# Substitutions in a minibinder against a HutD-family protein

The surface that this minibinder covered is a patch of β-strands and adjoining loops on a HutD-family protein from Flavobacteriaceae. Isoleucine, leucine and phenylalanine side chains lie there among glutamates and other polar residues. The 64-residue binder met it with its first helix and the following loop.

Target, possibly one domain of the full protein: MIKISKQNIIPNKWDGGLTYEYFIFPAESKYVERNFDFRISSATIEKVPSNFTKFSGYFRNLVMLDNSLNICRNGLSEDYSKHEIFKFDSNEEIVSNSLGNDFNLMISKRILNHELSIFEGNIIENSDWIILFALSENIIFIDQIEHKLVANDCIVIENFLKNEIELSILSKVILATLNR

Starting binder: MSIEMHFESQREEALFRALQFSAILKRLRAQGQNYRRLSRAERDRAADEMLPDFYDRFQAAMRA

Folding the sequences together gives this model.
């Protein structure tokens, strides 16, 4: 497993802000080539209205970290609270009317299945990939080993052997599981 | 069910919850049960049944 902290990421600059790429799999894949299985990032929405990048072949899961979110999809307004999961298809036209920092998980439609939740408490996971993103200071136990986290820390667990991973999570995290 | 629990730190509380989870898993395994196959209500009941005794033992151990 690996732990990724935001301060150790060299961000990409773009016209509207910064994007921090936490993790991309496979390691040799690249965002611009659209040949990745999944990608974990955090970005800032610094302009409104803001069009989300449209492309094909991916599911997107977005969570605002410090603000609520209003978006327009197909002419209809939708509202999401801070830490609520907004799921959409990467080929949809989405316009954001809110500023703020986000968590973004892009998952190829070739991936067998995935689930996301805002979770705290005890759980056993055996998925191929287990992703934990800290929304605040946290203490978690992974197979009885203590991990102290700050907000915006991410843990990625590769579990292709399908071991039953014991998780005890003190405070809310974004929990994502993927099966290839 | 309405037990007041006091911990001296966030780390102590996190440790308590992790040790309780391990104890629940061991008890279920001894009963021939699989935690992952239980409903949410069944998981909550298993935790609640152990909670008073487990909390008392934890406090005794931490203060020893």
């Amino acid at each position: 497993m690996i732990k990724i902290s935001k301060q150790n990421i060299i961000p990409n600059k773009w016209d509207g802000g910064l994007t921090y790429e936490y993790f991309i799999f496979p390691a040799e894949s690249k965002y611009v080539e659209r040949n990745f299985d999944f990608r974990i990032s955090s970005a800032t929405i610094e302009k409104v209205p803001s069009n989300f990048t449209k492309f094909s072949g991916y599911f997107r899961n977005l969570v605002m970290l410090d603000n609520s979110l209003n978006i327009c999809r197909n002419g209809l307004s939708e509202d999401y609270s801070k830490h609520e999961i907004f799921k959409f298809d990467s080929n949809e036209e989405i316009v954001s009317n809110s500023l703020g920092n986000d968590f973004n998980l892009m998952i190829s439609k070739r991936i067998l299945n995935h689930e996301l939740s805002i979770f705290e408490g005890n759980i056993i996971e055996n998925s191929d990939w287990i992703i934990l993103f800290a929304l605040s200071e946290n203490i978690i136990f992974i197979d009885q080993i203590e991990h102290k986290l700050v907000a915006n820390d991410c843990i990625v667990i590769e579990n292709f052997l399908k071991n039953e991973i014991e998780l005890s999570i003190l405070s809310k995290v974004i929990l994502a599981t993927l099966n290839r | 069910m309405s037990i007041e629990m006091h911990f001296e730190s966030q780390r102590e509380e996190a440790l308590f919850r992790a040790l309780q989870f391990s104890a629940i898993l061991k008890r279920l395994r001894a009963q021939g049960q699989n935690y992952r196959r239980l409903s949410r209500a069944e998981r909550d009941r298993a935790a609640d049944e152990m909670l008073p005794d487990f909390y008392d033992r934890f406090q005794a151990a931490m203060r020893a």

Nothing here was measured: the structures were modelled, and every effect on binding was judged from a computed interface. Each step was built on, and compared with, the best design up to that point, called the reference.

## Step 1: Gln10Ile and Arg36Leu

Gln10, in the binder's first helix, only grazed the target's Ile139 and Leu170. Arg36, in the binder's loop, rested on target Ile124 and hydrogen-bonded to Asn126. Changing them to isoleucine and leucine was predicted to diminish binding, so the starting design remained the reference.

Ile10 settled against Leu170, and Leu36 against Ile124 and Glu164. The hydrogen bond disappeared, as did the contact between binder Phe21 and target Leu167. The added nonpolar contact may not have made up for those losses, though neither substitution was tried alone.

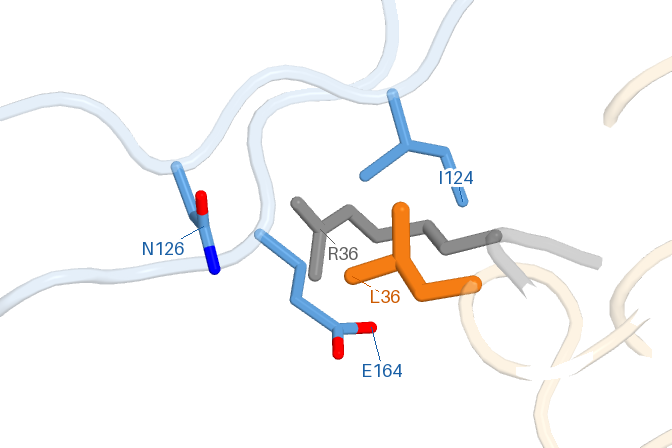
Arg36Leu near target Ile124, Asn126 and Glu164, with the old side chain in gray, the new one in orange and target residues in blue. These views use one predicted model apiece and draw its polar contacts as dashes; the discussion ignores those that don't recur across predictions.

## Step 2: Arg11Met and Glu13His

Both positions sit in the first helix. Arg11 lay against the target's Ile139 and Glu146, forming a salt bridge with the latter, while Glu13 leaned on Leu170. Predicted binding diminished sharply with methionine and histidine in their places, and the pair was dropped.

The model could no longer place the binder with confidence. Methionine can mimic arginine's nonpolar stem but not its charge, so losing the salt bridge is a plausible cause. His13 may also have contributed.

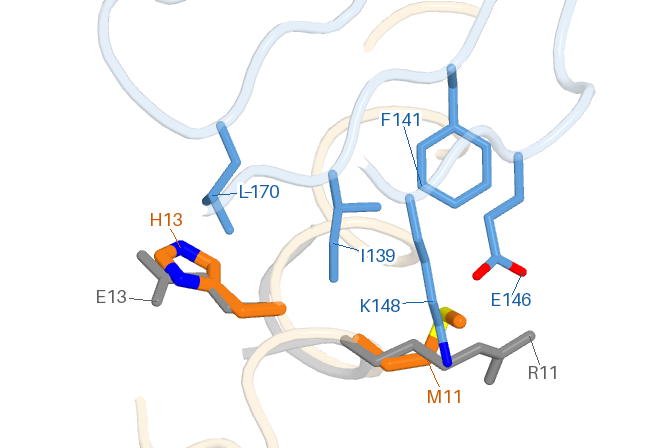
Arg11Met and Glu13His with target Ile139, Phe141, Glu146, Lys148 and Leu170.

## Step 3: Leu19Arg and Ser22Arg

Farther along the helix, Leu19 had no consistent contact with the target, and Ser22 just brushed its Gln144. Arginine at both positions was predicted to boost binding, and this design became the reference.

Arg22 reached across to target Gln144 and Glu166, making a salt bridge with the glutamate, whereas Arg19 only skimmed Gln144. Binder Ala18 gained a backbone hydrogen bond to Gln144, and Phe21 lost touch with Leu167. A long, positive side chain suits this acidic edge of the site, which makes the bridge an attractive explanation, but the gain belongs to the pair.

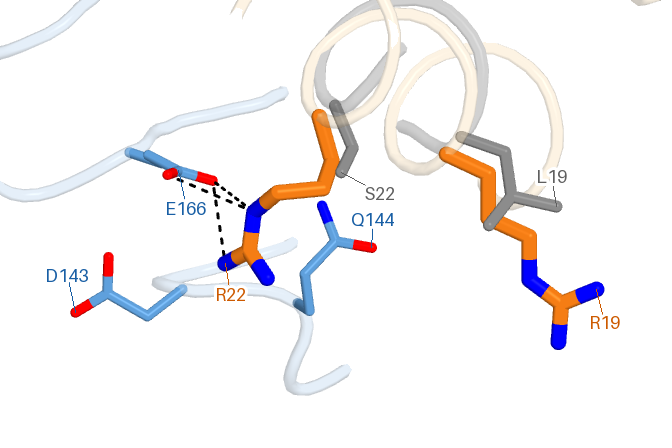
Ser22Arg and Leu19Arg beside target Asp143, Gln144 and Glu166.

## Step 4: Glu13Arg and Tyr35Leu

The binder's Glu13 sat against target Leu170, and Tyr35, in the loop, covered Ile124. Swapping in arginine and leucine diminished predicted binding, and neither was kept.

Arg13 hardly reached Leu170, and Leu35 touched Glu164 instead of Ile124. Binder Arg36 also left Ile124, packing against Glu164 with a backbone hydrogen bond, while Arg29 formed a salt bridge to that same glutamate. Binder Phe21 came away from Glu166. The new polar contacts apparently did not repay the loss of cover over the target's hydrophobic residues.

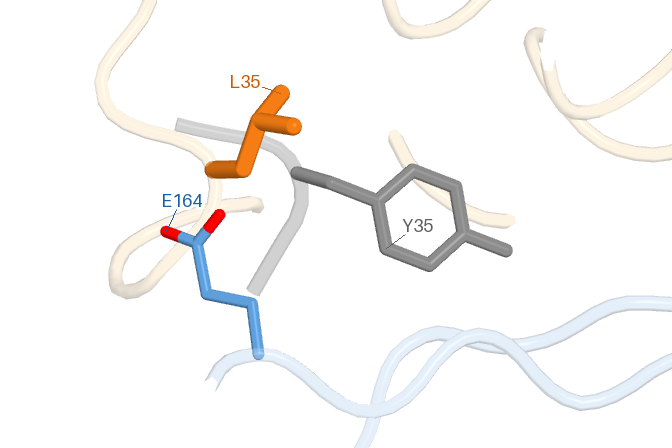
Tyr35Leu near target Glu164, with the old binder laid onto the new pose.

## Step 5: Arg11Lys and Tyr35Phe

These conservative substitutions concerned binder Arg11, which lay on target Ile139 and paired with Glu146, and Tyr35, which rested on Ile124. Together they were predicted to diminish binding greatly, leaving the reference unchanged.

Phe35 still covered Ile124, and binder Gln10 picked up Leu170. Lys11 kept the salt bridge but no longer packed against Ile139 or Glu146, and its charge sat near the target's positive Lys148. Arginine's longer reach and flat guanidinium group may therefore matter as well as its charge, although the lysine was not tested separately.

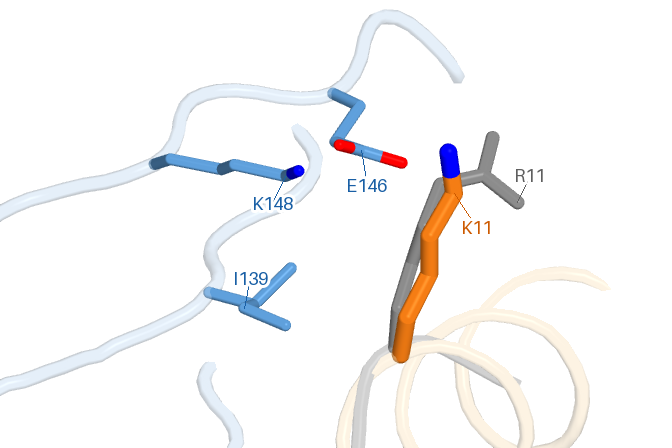
Arg11Lys among target Ile139, Glu146 and Lys148.

## Step 6: Arg36Met

In the reference, the binder's Arg36 touched target Ile124 and made a salt bridge with Glu164. Methionine was predicted to leave binding about the same, and it was not adopted.

Met36 lay along Ile124, Asn126 and Glu164. A long, flexible side chain seemed able to trade the bridge for packing, suggesting that charge was dispensable here. That also cautions against blaming step 1 simply on the loss of arginine's polar tip.

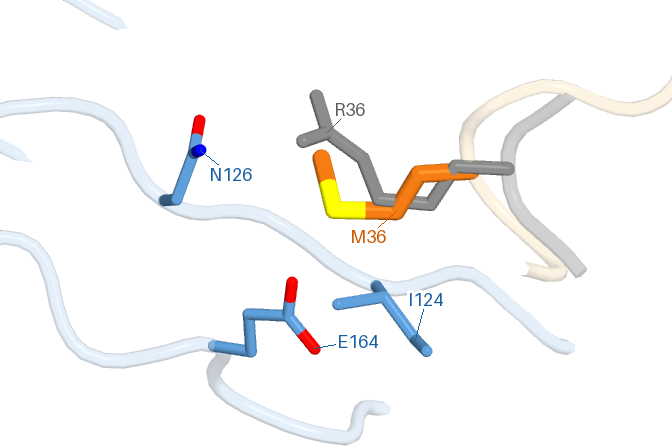
Arg36Met alongside target Ile124, Asn126 and Glu164.

## Step 7: Ala14Glu and Tyr35Asn

Ala14, in the first helix, nestled among the target's Ile139, Phe141 and Leu170, and Tyr35 lay over Ile124. With glutamate and asparagine substituted, predicted binding was greatly diminished, and the design was set aside.

No reliable binding position emerged. Glutamate would push a larger, charged group into a hydrophobic cluster, and asparagine would remove the ring from Ile124. Either could account for the result.

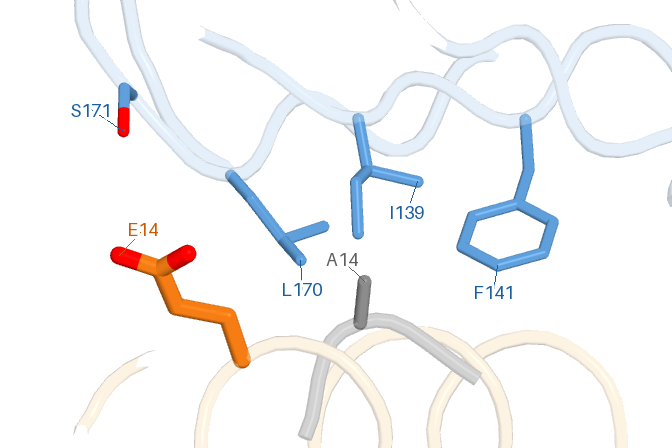
Ala14Glu facing target Ile139, Phe141, Leu170 and Ser171.

## Step 8: Ala18Asp and Tyr35Phe

Binder Ala18 touched target Phe141 and made a backbone hydrogen bond to Gln144, while Tyr35 sat on Ile124. Aspartate and phenylalanine made little difference to predicted binding, so the reference stood.

Asp18 contacted Phe141 and Ser168 without that hydrogen bond, and Phe35 spanned Ile123 and Ile124. Binder Phe21 exchanged those isoleucines for Leu167, and Gln10 packed against Ile139 and Leu170. Gains and losses may have cancelled. Because Phe35 was tolerated in this company, Lys11 looks the likelier source of trouble in step 5.

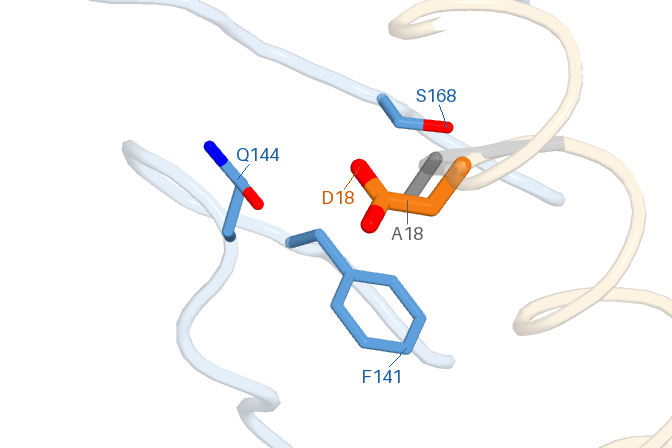
Ala18Asp near target Phe141, Gln144 and Ser168.

## Step 9: Gln20Phe and Asp56Arg

Neither Gln20, in the binder's first helix, nor Asp56, in its second, made lasting contact with the target. The model predicted that phenylalanine and arginine would boost binding, and both entered the reference.

The new residues stayed off the target too, and the only change in contacts was that binder Phe21 lost target Glu166. The interface did not explain the gain. An effect on the binder's own fold or overall charge is possible.

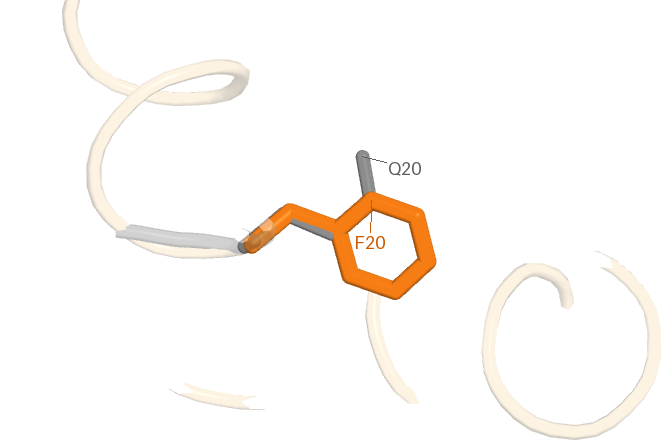
Gln20Phe, with no target residue close enough to be drawn.

## Step 10: Ala61Glu

Ala61 lay near the binder's C-terminus, in the second helix, without any regular target contact. Glutamate there boosted predicted binding and was carried forward.

Glu61 made no lasting contact either. This substitution was responsible on its own, but the contacts gave no reason why.

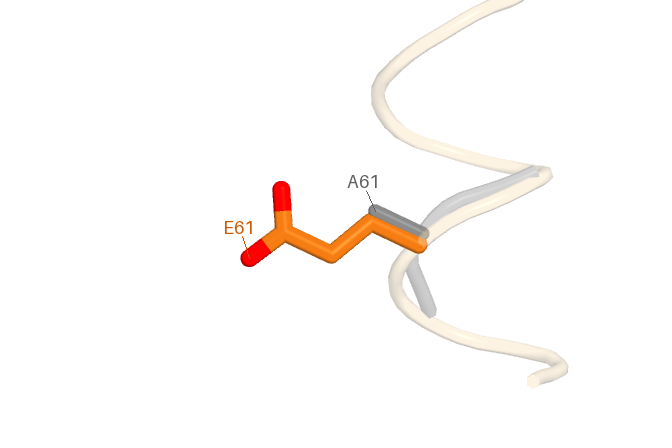
Ala61Glu, with no target residue within drawing range.

## Step 11: Phe21Ile and Arg36Ser

From the first helix, Phe21 lay across the target strand at Asn122, Ile123 and Ile124. Binder Arg36 touched Ile124, hydrogen-bonded to Asn126 and paired with Glu164. Isoleucine and serine were predicted to diminish binding severely and were discarded.

The binder's placement became uncertain. Isoleucine lacks the broad ring that covered the strand, and serine is too short to pack as arginine or methionine did. Both probably left Ile124 more exposed.

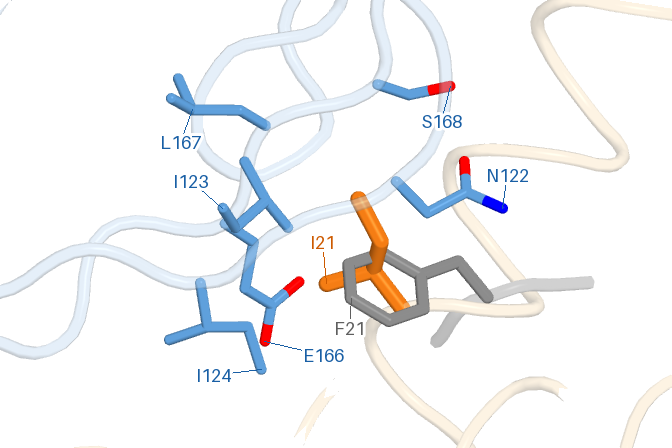
Phe21Ile over target Asn122, Ile123, Ile124, Glu166, Leu167 and Ser168.

## Step 12: Phe21Val and Leu25Met

Binder Phe21 covered target Asn122 through Ile124, and Leu25, a helical turn later, touched Ile124 and Glu166. Valine and methionine diminished predicted binding by a wide margin, and the reference was retained.

Again there was no dependable model of the complex. Like isoleucine, valine is smaller than phenylalanine and branches near the backbone, so it may have left a gap. The share due to Met25 is unknown.

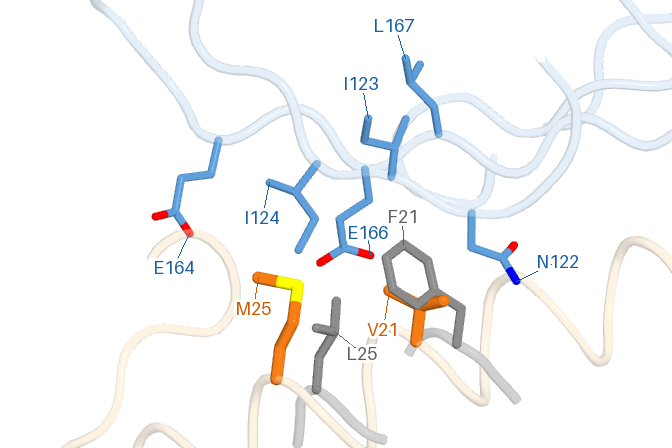
Phe21Val and Leu25Met with target Asn122, Ile123, Ile124, Glu164, Glu166 and Leu167.

## Step 13: Ala14His and Leu25Ile

The binder's Ala14 fitted against target Ile139, Phe141 and Leu170, and Leu25 against Ile124 and Glu166. Histidine and isoleucine were predicted to diminish binding steeply, so neither stayed.

The model found no convincing way to seat this binder. A histidine ring may not fit where a methyl group did, and isoleucine's different branching could also have disturbed the packing on Ile124.

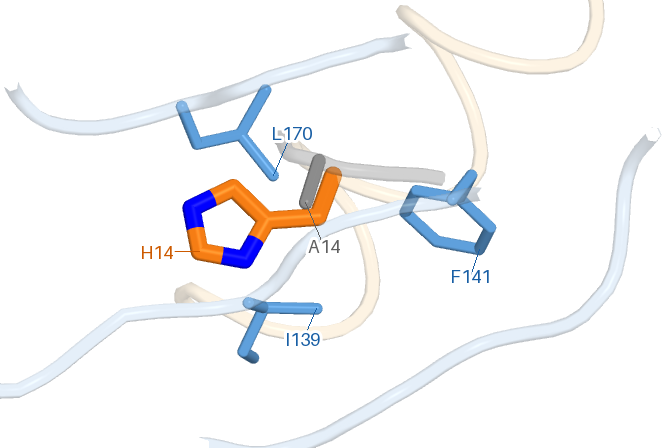
Ala14His against target Ile139, Phe141 and Leu170.

## Step 14: Ala14Met and Leu25Phe

Here larger nonpolar residues replaced binder Ala14, in the target's Ile139, Phe141 and Leu170 cluster, and Leu25, beside Ile124 and Glu166. Predicted binding was much diminished, and the reference held.

This complex also lacked a trustworthy arrangement. Charged, aromatic and nonpolar replacements of Ala14 had now fared alike, which points to limited space. Each came with a second substitution, however, so that remains an inference.

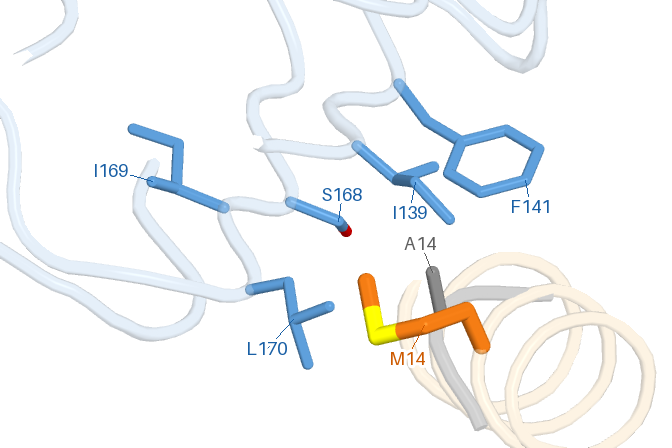
Ala14Met beside target Ile139, Phe141, Ser168, Ile169 and Leu170.

## Step 15: Arg19Tyr

Arg19, acquired by the binder in step 3, made only glancing contact with target Gln144. Tyrosine alone was predicted to diminish binding strongly and was rejected.

Tyr19 packed against Phe141, and the binder shifted. Its Leu15 reached Leu170, Arg17 made a backbone hydrogen bond with Asn122, and Arg22 bonded to the backbone of Asp143. Meanwhile, Arg11 lost Glu146, salt bridge included, and Glu13 left Leu170. The new ring contact seems to have drawn the helix away from more valuable interactions.

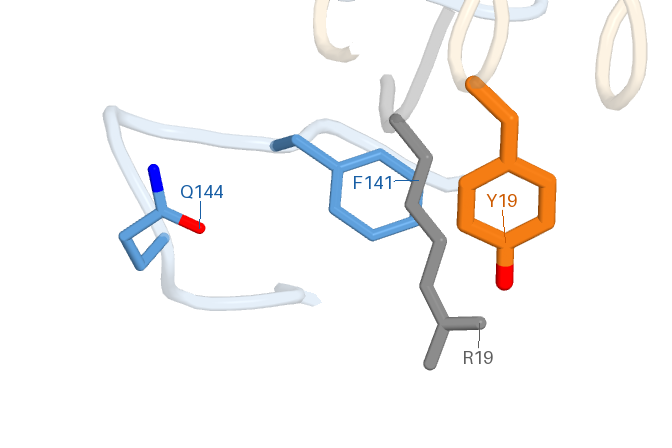
Arg19Tyr near target Phe141 and Gln144.

## The final design

The best design overall came from step 10 and carried Leu19Arg, Gln20Phe, Ser22Arg, Asp56Arg and Ala61Glu. Its interface was modelled with confidence, and together these substitutions were predicted to boost binding greatly over the start.

Final binder: MSIEMHFESQREEALFRARFFRAILKRLRAQGQNYRRLSRAERDRAADEMLPDFYRRFQAEMRA

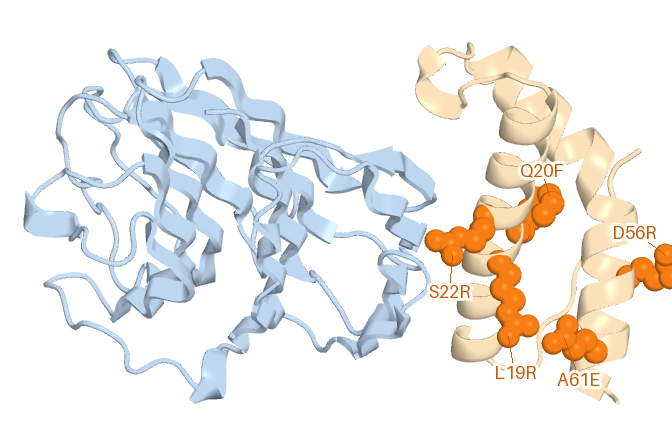
The whole final complex, with the target in pale blue, the binder in pale orange and side chains that differ from the start as orange spheres.

## What this target wants from a binder

The predictions favor a helix that covers two hydrophobic patches. At the target's Ile139, Phe141 and Leu170, they favor a small residue at binder position 14, supported by Leu15, with Gln10, Glu13 and Arg17 around Leu170. Position 18, beside Phe141, could be alanine or, in one pairing, aspartate. At target Asn122 through Ile124, they favor the ring of Phe21, with Leu25, an aromatic residue at 35 and a long side chain at 36, either arginine or methionine.

Around these patches, the predictions favor binder Arg11 paired with target Glu146 and Arg22 paired with Glu166. Phe20, Arg56 and Glu61 belonged to better designs for reasons the contacts did not reveal.

The clearest thing to avoid is tyrosine at binder position 19. On the weaker evidence of paired substitutions, the predictions also argue against enlarging Ala14, shrinking Phe21, replacing Arg11 or Leu25 even conservatively, and removing the ring at 35.